Shaping a nanobody against nicotinate nucleotide adenylyltransferase

The starting design is a nanobody that sits on a lysine-rich surface of helices and loops on nicotinate (nicotinamide) nucleotide adenylyltransferase from Candidatus Pacearchaeota. All structures and outcomes here are computed rather than measured, with binding changes reflecting how each variant's predicted interface is rated.

The target sequence is: MKTNKKIALFGGSFNPIHSQHIKIIEKVIQSKVVDEFWVIPCKKHAFNKDFAPAKNRVDMINLALKNIKQAKVCTVELDSSKTSYTIDTIKILQKKYPNNEFFWVIGSDILHEIHKWQGYKKLLKIISFIILKRDTYPIISINSMNVESIIKIKTNNFSSTEVRENVKKGQSLKKLLPNSIIDYIQKNNLYKKEDKP

The starting nanobody is: QVQLQESGGGLVQAGGSLRLSCAASAAISSIYMVGWYRQAPGKERAAAAAAWEDGGQFAADSVKGRFTISRDNAKNTVYLQMNSLKPEDTAVYYCAARYLWEPTRRYWGQGTQVTVSS

Predicted structure:
Amino acid sequence: MKTNKKIALFGGSFNPIHSQHIKIIEKVIQSKVVDEFWVIPCKKHAFNKDFAPAKNRVDMINLALKNIKQAKVCTVELDSSKTSYTIDTIKILQKKYPNNEFFWVIGSDILHEIHKWQGYKKLLKIISFIILKRDTYPIISINSMNVESIIKIKTNNFSSTEVRENVKKGQSLKKLLPNSIIDYIQKNNLYKKEDKP
Amino acid sequence: QVQLQESGGGLVQAGGSLRLSCAASAAISSIYMVGWYRQAPGKERAAAAAAWEDGGQFAADSVKGRFTISRDNAKNTVYLQMNSLKPEDTAVYYCAARYLWEPTRRYWGQGTQVTVSS
């Protein structure tokens, strides 16, 4: 059993996880840059009713990853009061798993905003990045960033917002989600409008 | 290039103590992370104890409460105090460090043998 693993970290709300997320996960694993891929759901925003509870988001991530043996959910941001920022999450993981090497997955559409992240100068130093290059977002150079790999992804206009809007409007989810997640959303009444006369 | 040199290994009876030293060629005041890793026969190398620049610490469950990391900045040396040693602690022990100026790079020492007899 290998104890020194290269692990991709992919943070987000996953509210819910959708088919484009799954495609990204599969693409990164297929590239052989990493041994494992960890999906890191963030905490629920207290005043956003459209934000599903953490348990439901974790369940949906597990359904999405069922057939991807190198991927798993990592609940570190849900389990700790000390994970307000990405740099906090990374430090906690590095301390908990000193045998592992971690890589933060980031989309090319976010690169111009990383300087706004809490502790970004130190963040760029303590972890290497895997950049997801989208067709419409050129790679910009960022001083002091260690880039392990650039992985091209095909841009689809899927978003969790689109999923939630389609639920509210009673519109099809078939192109956005696997059937198991569609069934889960329906059984748990997630993302529905609050009332109908 | 950073060089790390371990010393202080040897043969010790179960229940005994050893202190390992790791002399560094670069200032340890600039360390992001320093740790002691060990490789027992037939196993992969794994972290036994580690310390971070912000005071965070790690200890493997098998050594918790028995192993302590300390530093002497004046001597540019990191120590591992190993108490209540068990035959299962027999391994080659490696010092490893990551520095604040390039913390994605981990530097390794050559290793020192610790053998605990019953």
């Amino acid at each position: 059993m290998k104890t020194n693993k290269k692990i991709a970290l992919f943070g987000g709300s996953f509210n819910p996880i959708h088919s484009q997320h799954i495609k990204i996960i599969e693409k990164v694993i297929q590239s052989k840059v990493v041994d494992e891929f960890w999906v890191i759901p963030c905490k629920k925003h207290a005043f956003n009713k459209d934000f599903a509870p953490a348990k439901n988001r974790v369940d949906m991530i597990n359904l999405a990853l069922k057939n991807i043996k190198q991927a798993k959910v990592c609940t570190v941001e849900l389990d700790s009061s000390k994970t307000s920022y990405t740099i906090d999450t990374i430090k906690i993981l590095q301390k908990k798993y000193p045998n592992n090497e971690f890589f933060w997955v980031i989309g090319s559409d976010i690169l111009h905003e990383i300087h706004k992240w809490q502790g970004y100068k130190k963040l760029l130093k303590i972890i290497s990045f895997i950049i997801l290059k989208r067709d419409t977002y050129p790679i910009i150079s960022i001083n002091s960033m260690n880039v392990e790999s650039i992985i091209k992804i095909k841009t689809n206009n899927f978003s969790s917002t689109e999923v939630r809007e389609n639920v509210k409007k009673g519109q099809s989810l078939k192109k956005l989600l696997p059937n198991s997640i569609i069934d889960y959303i329906q059984k748990n009444n997630l993302y529905k409008k609050e009332d109908k006369p | 290039q950073v060089q790390l040199q371990e010393s202080g290994g040897g043969l010790v009876q179960a229940g005994g103590s050893l202190r390992l030293s790791c002399a560094a060629s670069a200032a340890i005041s600039s360390i992001y992370m320093v740790g002691w890793y060990r490789q027992a026969p037939g196993k992969e190398r794994a972290a036994a104890a580690a310390a971070w620049e912000d005071g965070g610490q790690f200890a493997a469950d098998s050594v918790k409460g028995r192993f302590t990391i300390s530093r002497d900045n004046a001597k540019n040396t990191v120590y591992l105090q190993m108490n209540s040693l068990k035959p299962e602690d027999t391994a080659v022990y490696y010092c490893a460090a990551r520095y604040l100026w390039e913390p994605t790079r981990r530097y390794w020492g050559q290793g020192t043998q610790v053998t605990v007899s019953s």

Numbering runs sequentially along each chain, not by an antibody scheme, and all substitutions are in the nanobody. In CDR1, Y32 hydrogen-bonds to target Q94 and rests against I126. In CDR2, W52 lies on target Q94 and K95, while E53 and D54 form salt bridges with target K122 and K95, respectively. The nanobody's Y37, A47, F58 and R106 gather around target P98, and its CDR3 residues R98, P103 and T104 meet the target stretch from K125 to I127. This is our first parent sequence.

What happens with Y32R+D54Y? The pair is computed to be strongly unfavorable. It replaces both the ring on target I126 and the acid paired with target K95. The variant has no reliable placement, so those losses are only a likely explanation.

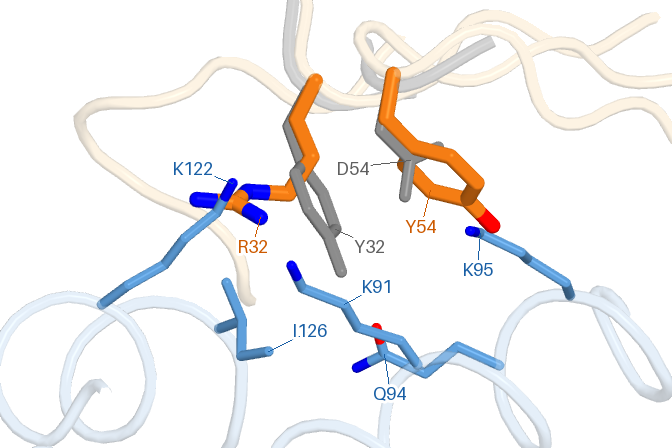
Y32R+D54Y is overlaid on the parent's pose near target Q94, K95 and I126, with old side chains gray, new ones orange and target residues blue. These views use one predicted model apiece and draw its polar contacts as dashes; the text counts only contacts that most of the models share.

How about E53D+T104G? This variant is computed to be favorable and becomes the parent sequence. The shorter acid keeps its salt bridge to target K122, while glycine gives up threonine's packing on target I127 and hydrogen bond to N146. Meanwhile, nanobody Y32 settles against target Q94 and K122, and nanobody L100 against target K125. Smaller side chains may let their neighbors sit closer, though neither substitution can be credited alone.

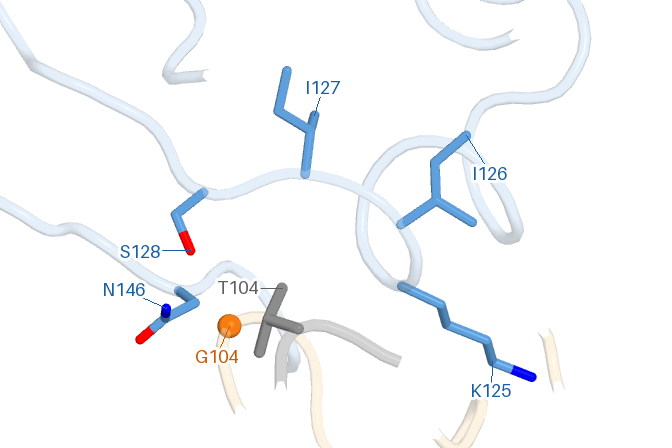
T104G is shown with target K125 through S128 and N146.

Where does Y32W+W52E lead? It is computed to be highly unfavorable, with no trustworthy pose. In the parent, both aromatic rings rest on target Q94. Enlarging one and turning the other into an acid plausibly spoils that shared fit.

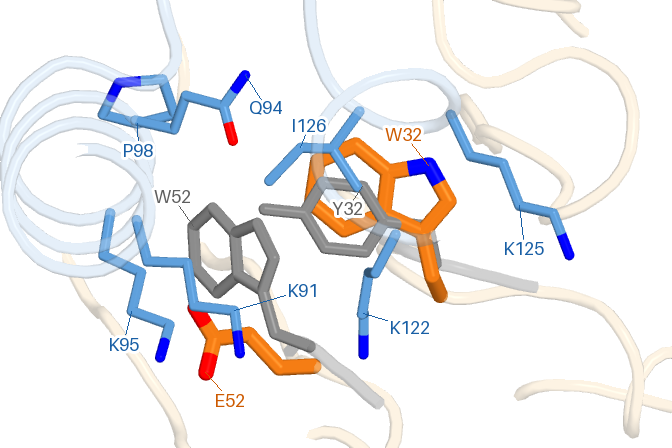
Y32W+W52E is laid onto the parent's pose beside target Q94, K95, K122 and I126.

What would you expect from R98K+E102K? The change is computed to be favorable, and both lysines are carried forward. Position 98 loses its hydrogen bond to the backbone of target I126, position 102 has no lasting contact before or after, and nanobody Y37 gains packing on target P98. These contacts do not clearly explain the gain.

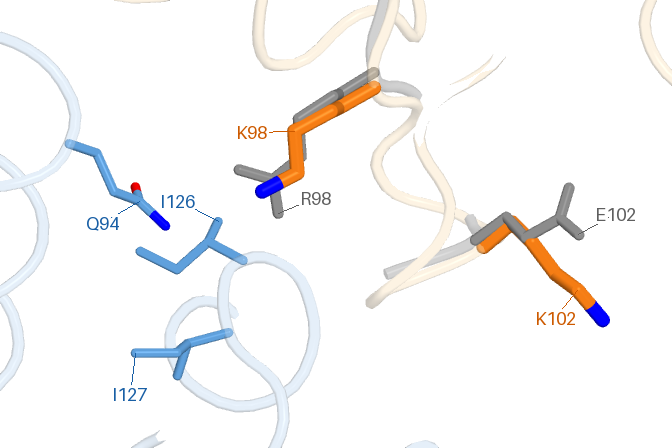
R98K+E102K appears with target Q94, I126 and I127.

And D53L+G56P? This combination is computed to be strongly unfavorable, and its placement is uncertain. Leucine cannot keep the salt bridge to target K122, and proline may distort CDR2 where glycine had only brushed target K95.

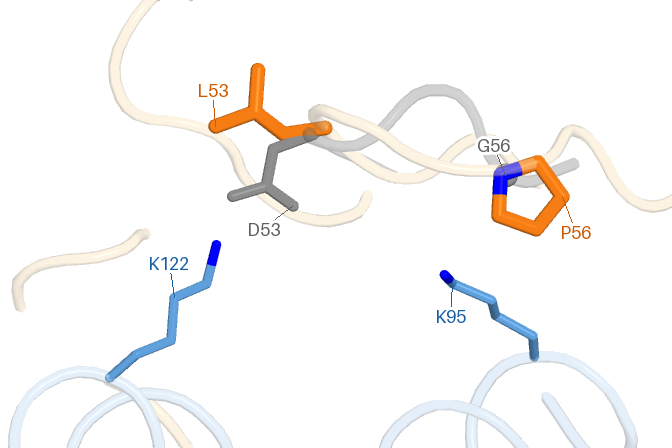
D53L+G56P is superimposed on the parent's pose near target K95 and K122.

How does W52Q+G104L fare? It is computed to be very unfavorable, leaving no dependable pose to inspect. Glutamine lacks the broad ring that covered target Q94 and K95, while leucine may crowd the spot where glycine grazed target S128 and N146.

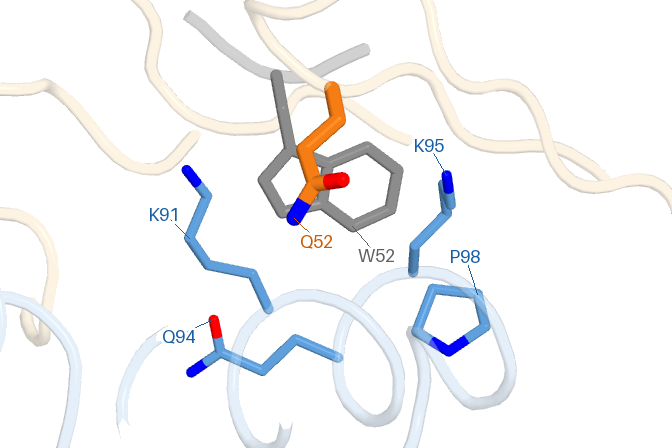
W52Q is shown beside target K91, Q94, K95 and P98.

What does D54E+P103H do? The variant is computed to be unfavorable. The longer acid switches from target K95 to K91 and K122. Histidine gives up proline's packing on target K125 and makes hydrogen bonds with L124, K125, S128 and S144, while nanobody W52 comes off target Q94. The new bonds apparently do not repay the disturbed fit.

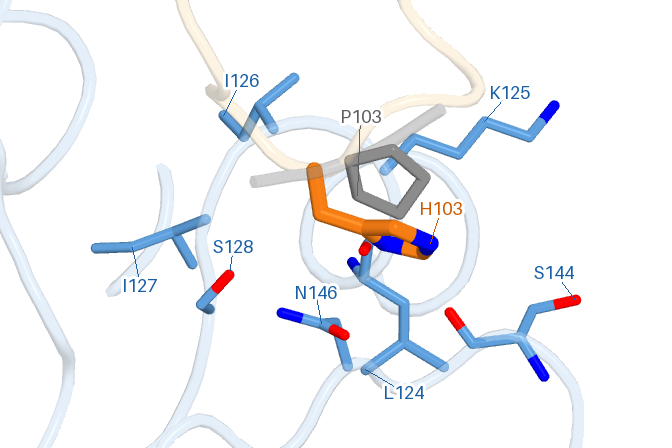
P103H is drawn with target L124 through S128, S144 and N146.

What follows from Y32S+P103Q? Together they are computed to be strongly unfavorable. Serine keeps none of tyrosine's contacts with target Q94, K122 and I126, and glutamine holds target N146 but not K125. Nanobody W52 also leaves target Q94, so lost packing in all three CDRs is a reasonable explanation.

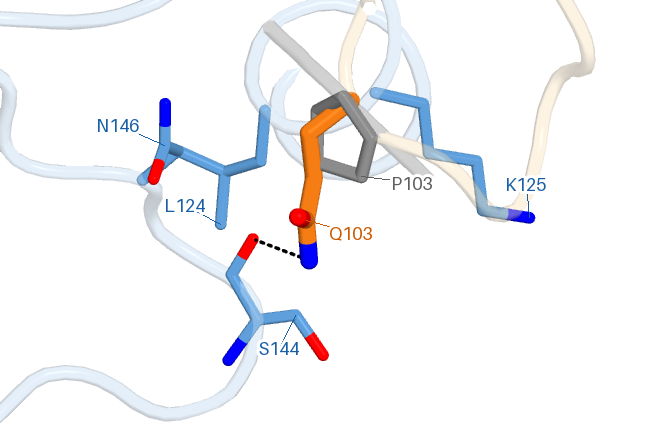
P103Q appears beside target L124, K125, S144 and N146.

How would you judge D53Y+G104M? It is computed to be highly unfavorable. Methionine packs along target K125 through S128 and against N146, far more than glycine did. Yet the salt bridge to target K122 disappears, nanobody Y32 stops packing on target Q94 and K122, and nanobody Y37 stops packing on target P98. Extra contact in one place can accompany a poorer interface overall.

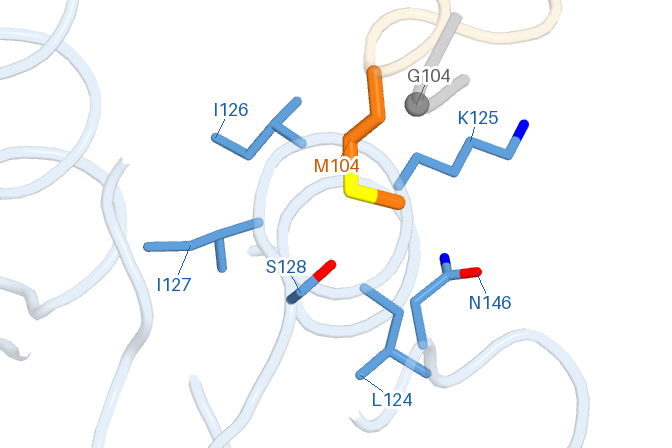
G104M is shown near target L124 through S128 and N146, with the parent laid onto the variant's pose.

What about Y32R+P103D? This pair is computed to be strongly unfavorable. Arginine keeps the hydrogen bond to target Q94 and contact with I126, but lacks the ring's packing on Q94 and K122. Aspartate trades proline's packing on target K125 for backbone hydrogen bonds to K125 and S128. Nanobody D53 and L100 also lose their respective holds on target K122 and K125, suggesting that hydrogen bonds alone cannot preserve the fit.

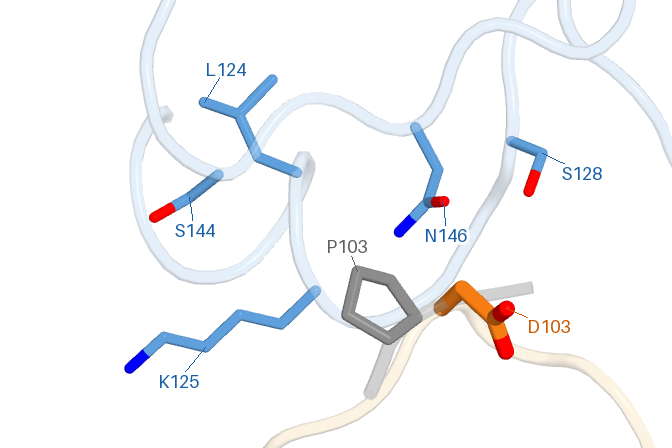
P103D is drawn among target L124, K125, S128, S144 and N146.

Which way does F58N+R106N go? The variant is computed to be very unfavorable and cannot be placed with confidence. Phenylalanine had rested on target P98 and arginine had bonded to its backbone, so two short amides may leave that loop poorly held.

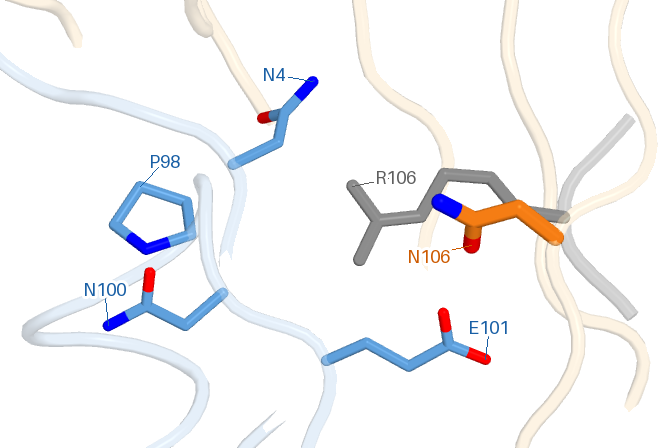
R106N appears with target N4, P98, N100 and E101.

What if we make Y32I+F58W? That is computed to be strongly unfavorable, with no reliable pose. Isoleucine cannot supply tyrosine's hydrogen bond to target Q94, and tryptophan may fit target P98 less well than phenylalanine. Hydrophobic character alone seems insufficient.

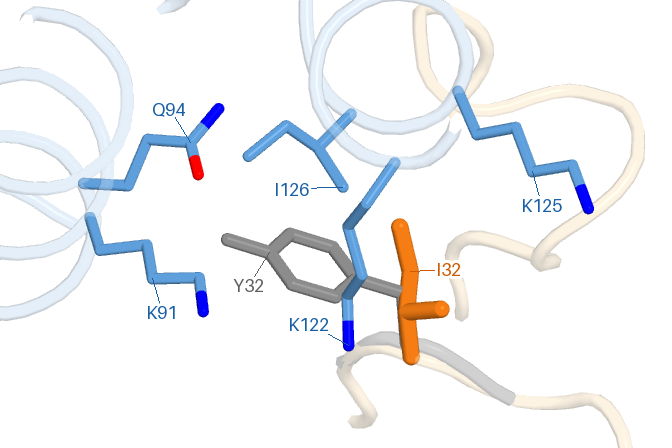
Y32I is overlaid on the parent's pose near target Q94, K122 and I126.

How does D54E+Y99L compare? It is computed to be roughly neutral, and the parent sequence stays. The acid again moves from target K95 to K91 and K122, and leucine grazes target K125 where tyrosine had no steady contact. New backbone hydrogen bonds, from nanobody G55 to target K95 and nanobody W101 to target K125, may offset nanobody Y37's lost packing on target P98.

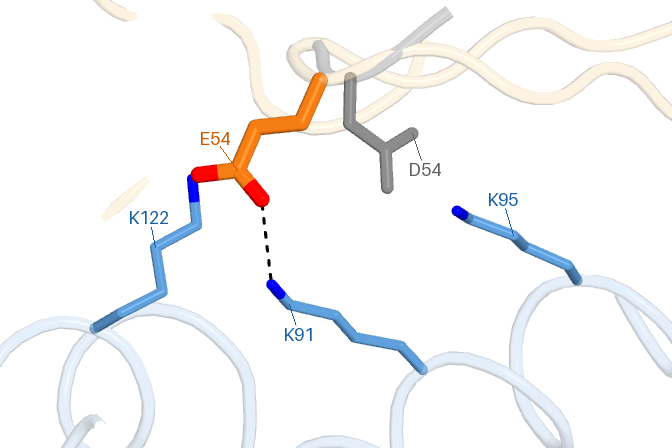
D54E is shown with target K91, K95 and K122.

And Y32D+D54E? This variant is computed to be highly unfavorable, and its pose is unresolved. Because D54E was tolerated alongside Y99L, suspicion falls on losing the tyrosine that lay across target Q94, K122 and I126, though neither substitution is tested alone.

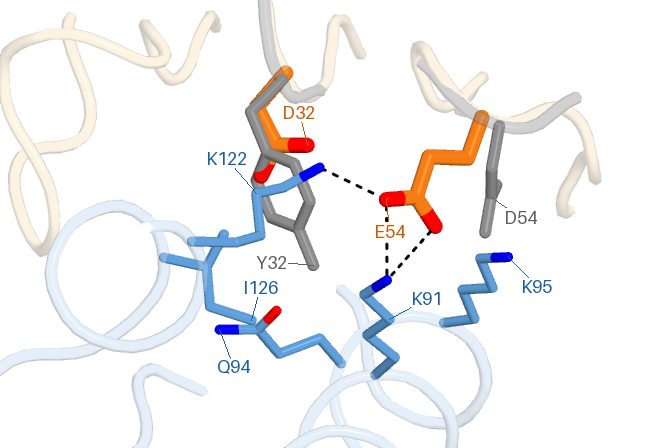
Y32D+D54E is laid onto the parent's pose beside target K91, Q94, K95, K122 and I126.

What comes of W101G+R105I? The pair is computed to be favorable and joins the parent sequence. Neither old residue touched the target steadily, nor does the new isoleucine, but G101 forms a backbone-to-backbone hydrogen bond with target K125. Nanobody P103 gains packing on target I126 and I127, although nanobody E44 loses packing on target K2. Glycine may let CDR3 lie closer, but R105I could also contribute.

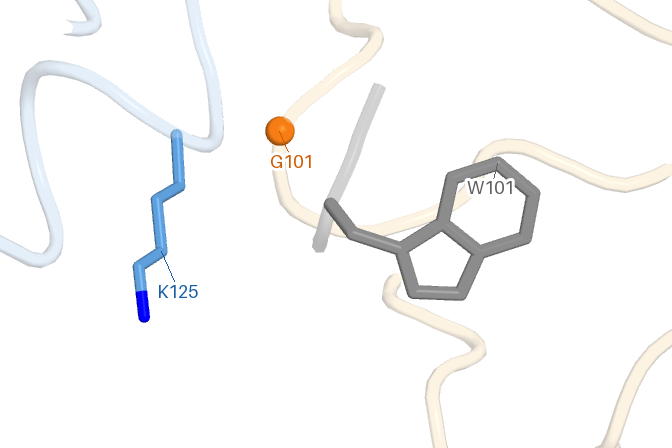
W101G is drawn beside target K125.

What is the effect of D54P+P103G? It is computed to be strongly unfavorable. The salt bridge to target K95 goes, as does position 103's packing on target K125 through I127 and N146, and nanobody Y32 lets go of target Q94 and K122. Glycine's new backbone hydrogen bonds to target S128 appear to be poor compensation.

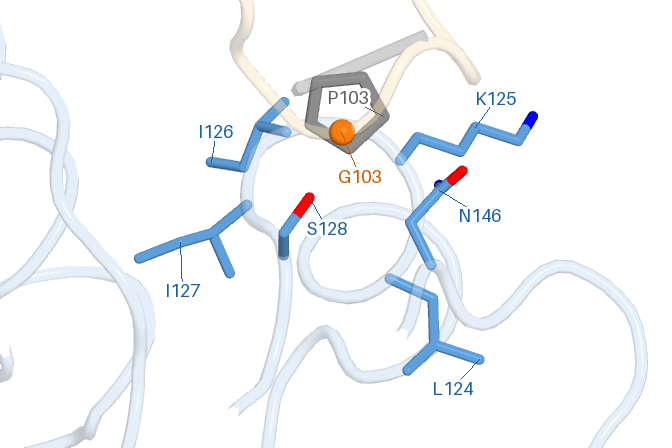
P103G appears with target L124 through S128 and N146.

The best design overall carries E53D+R98K+W101G+E102K+T104G+R105I. It is computed to be far more favorable than the start, with a confidently predicted interface in which its K98 and R106 both form salt bridges to target E101.

Its sequence is: QVQLQESGGGLVQAGGSLRLSCAASAAISSIYMVGWYRQAPGKERAAAAAAWDDGGQFAADSVKGRFTISRDNAKNTVYLQMNSLKPEDTAVYYCAAKYLGKPGIRYWGQGTQVTVSS

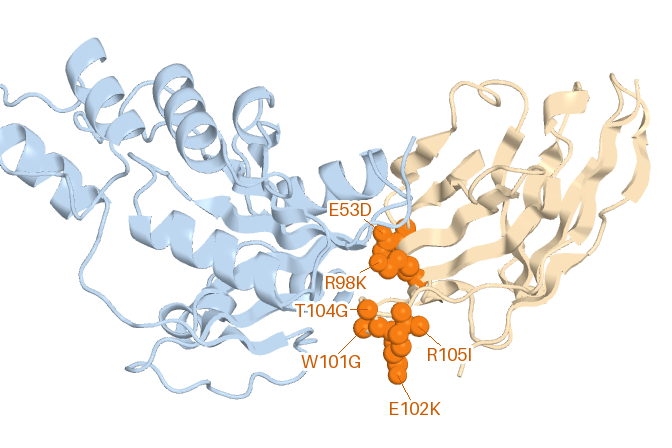
The whole final complex shows the target in pale blue and the nanobody in pale orange, with side chains that differ from the start as orange spheres.

So what does this target want from a binder? The predictions favor aromatic rings on its helices: nanobody Y32 across target Q94, K122 and I126, and nanobody W52 over target Q94 and K95. They favor acids at binder positions 53 and 54, facing the target's lysines, and keeping binder Y37, A47, F58 and R106 around target P98. In CDR3, the preferred design has proline at 103 for packing, glycines at 101 and 104, and positive side chains at 98 and 106 for target E101.

Since substitutions came in pairs, each single-position lesson is an inference. Still, the predictions argue against replacing binder Y32, W52 or P103, removing either CDR2 acid, adding bulk at 104, or trading established packing for extra hydrogen bonds at 103.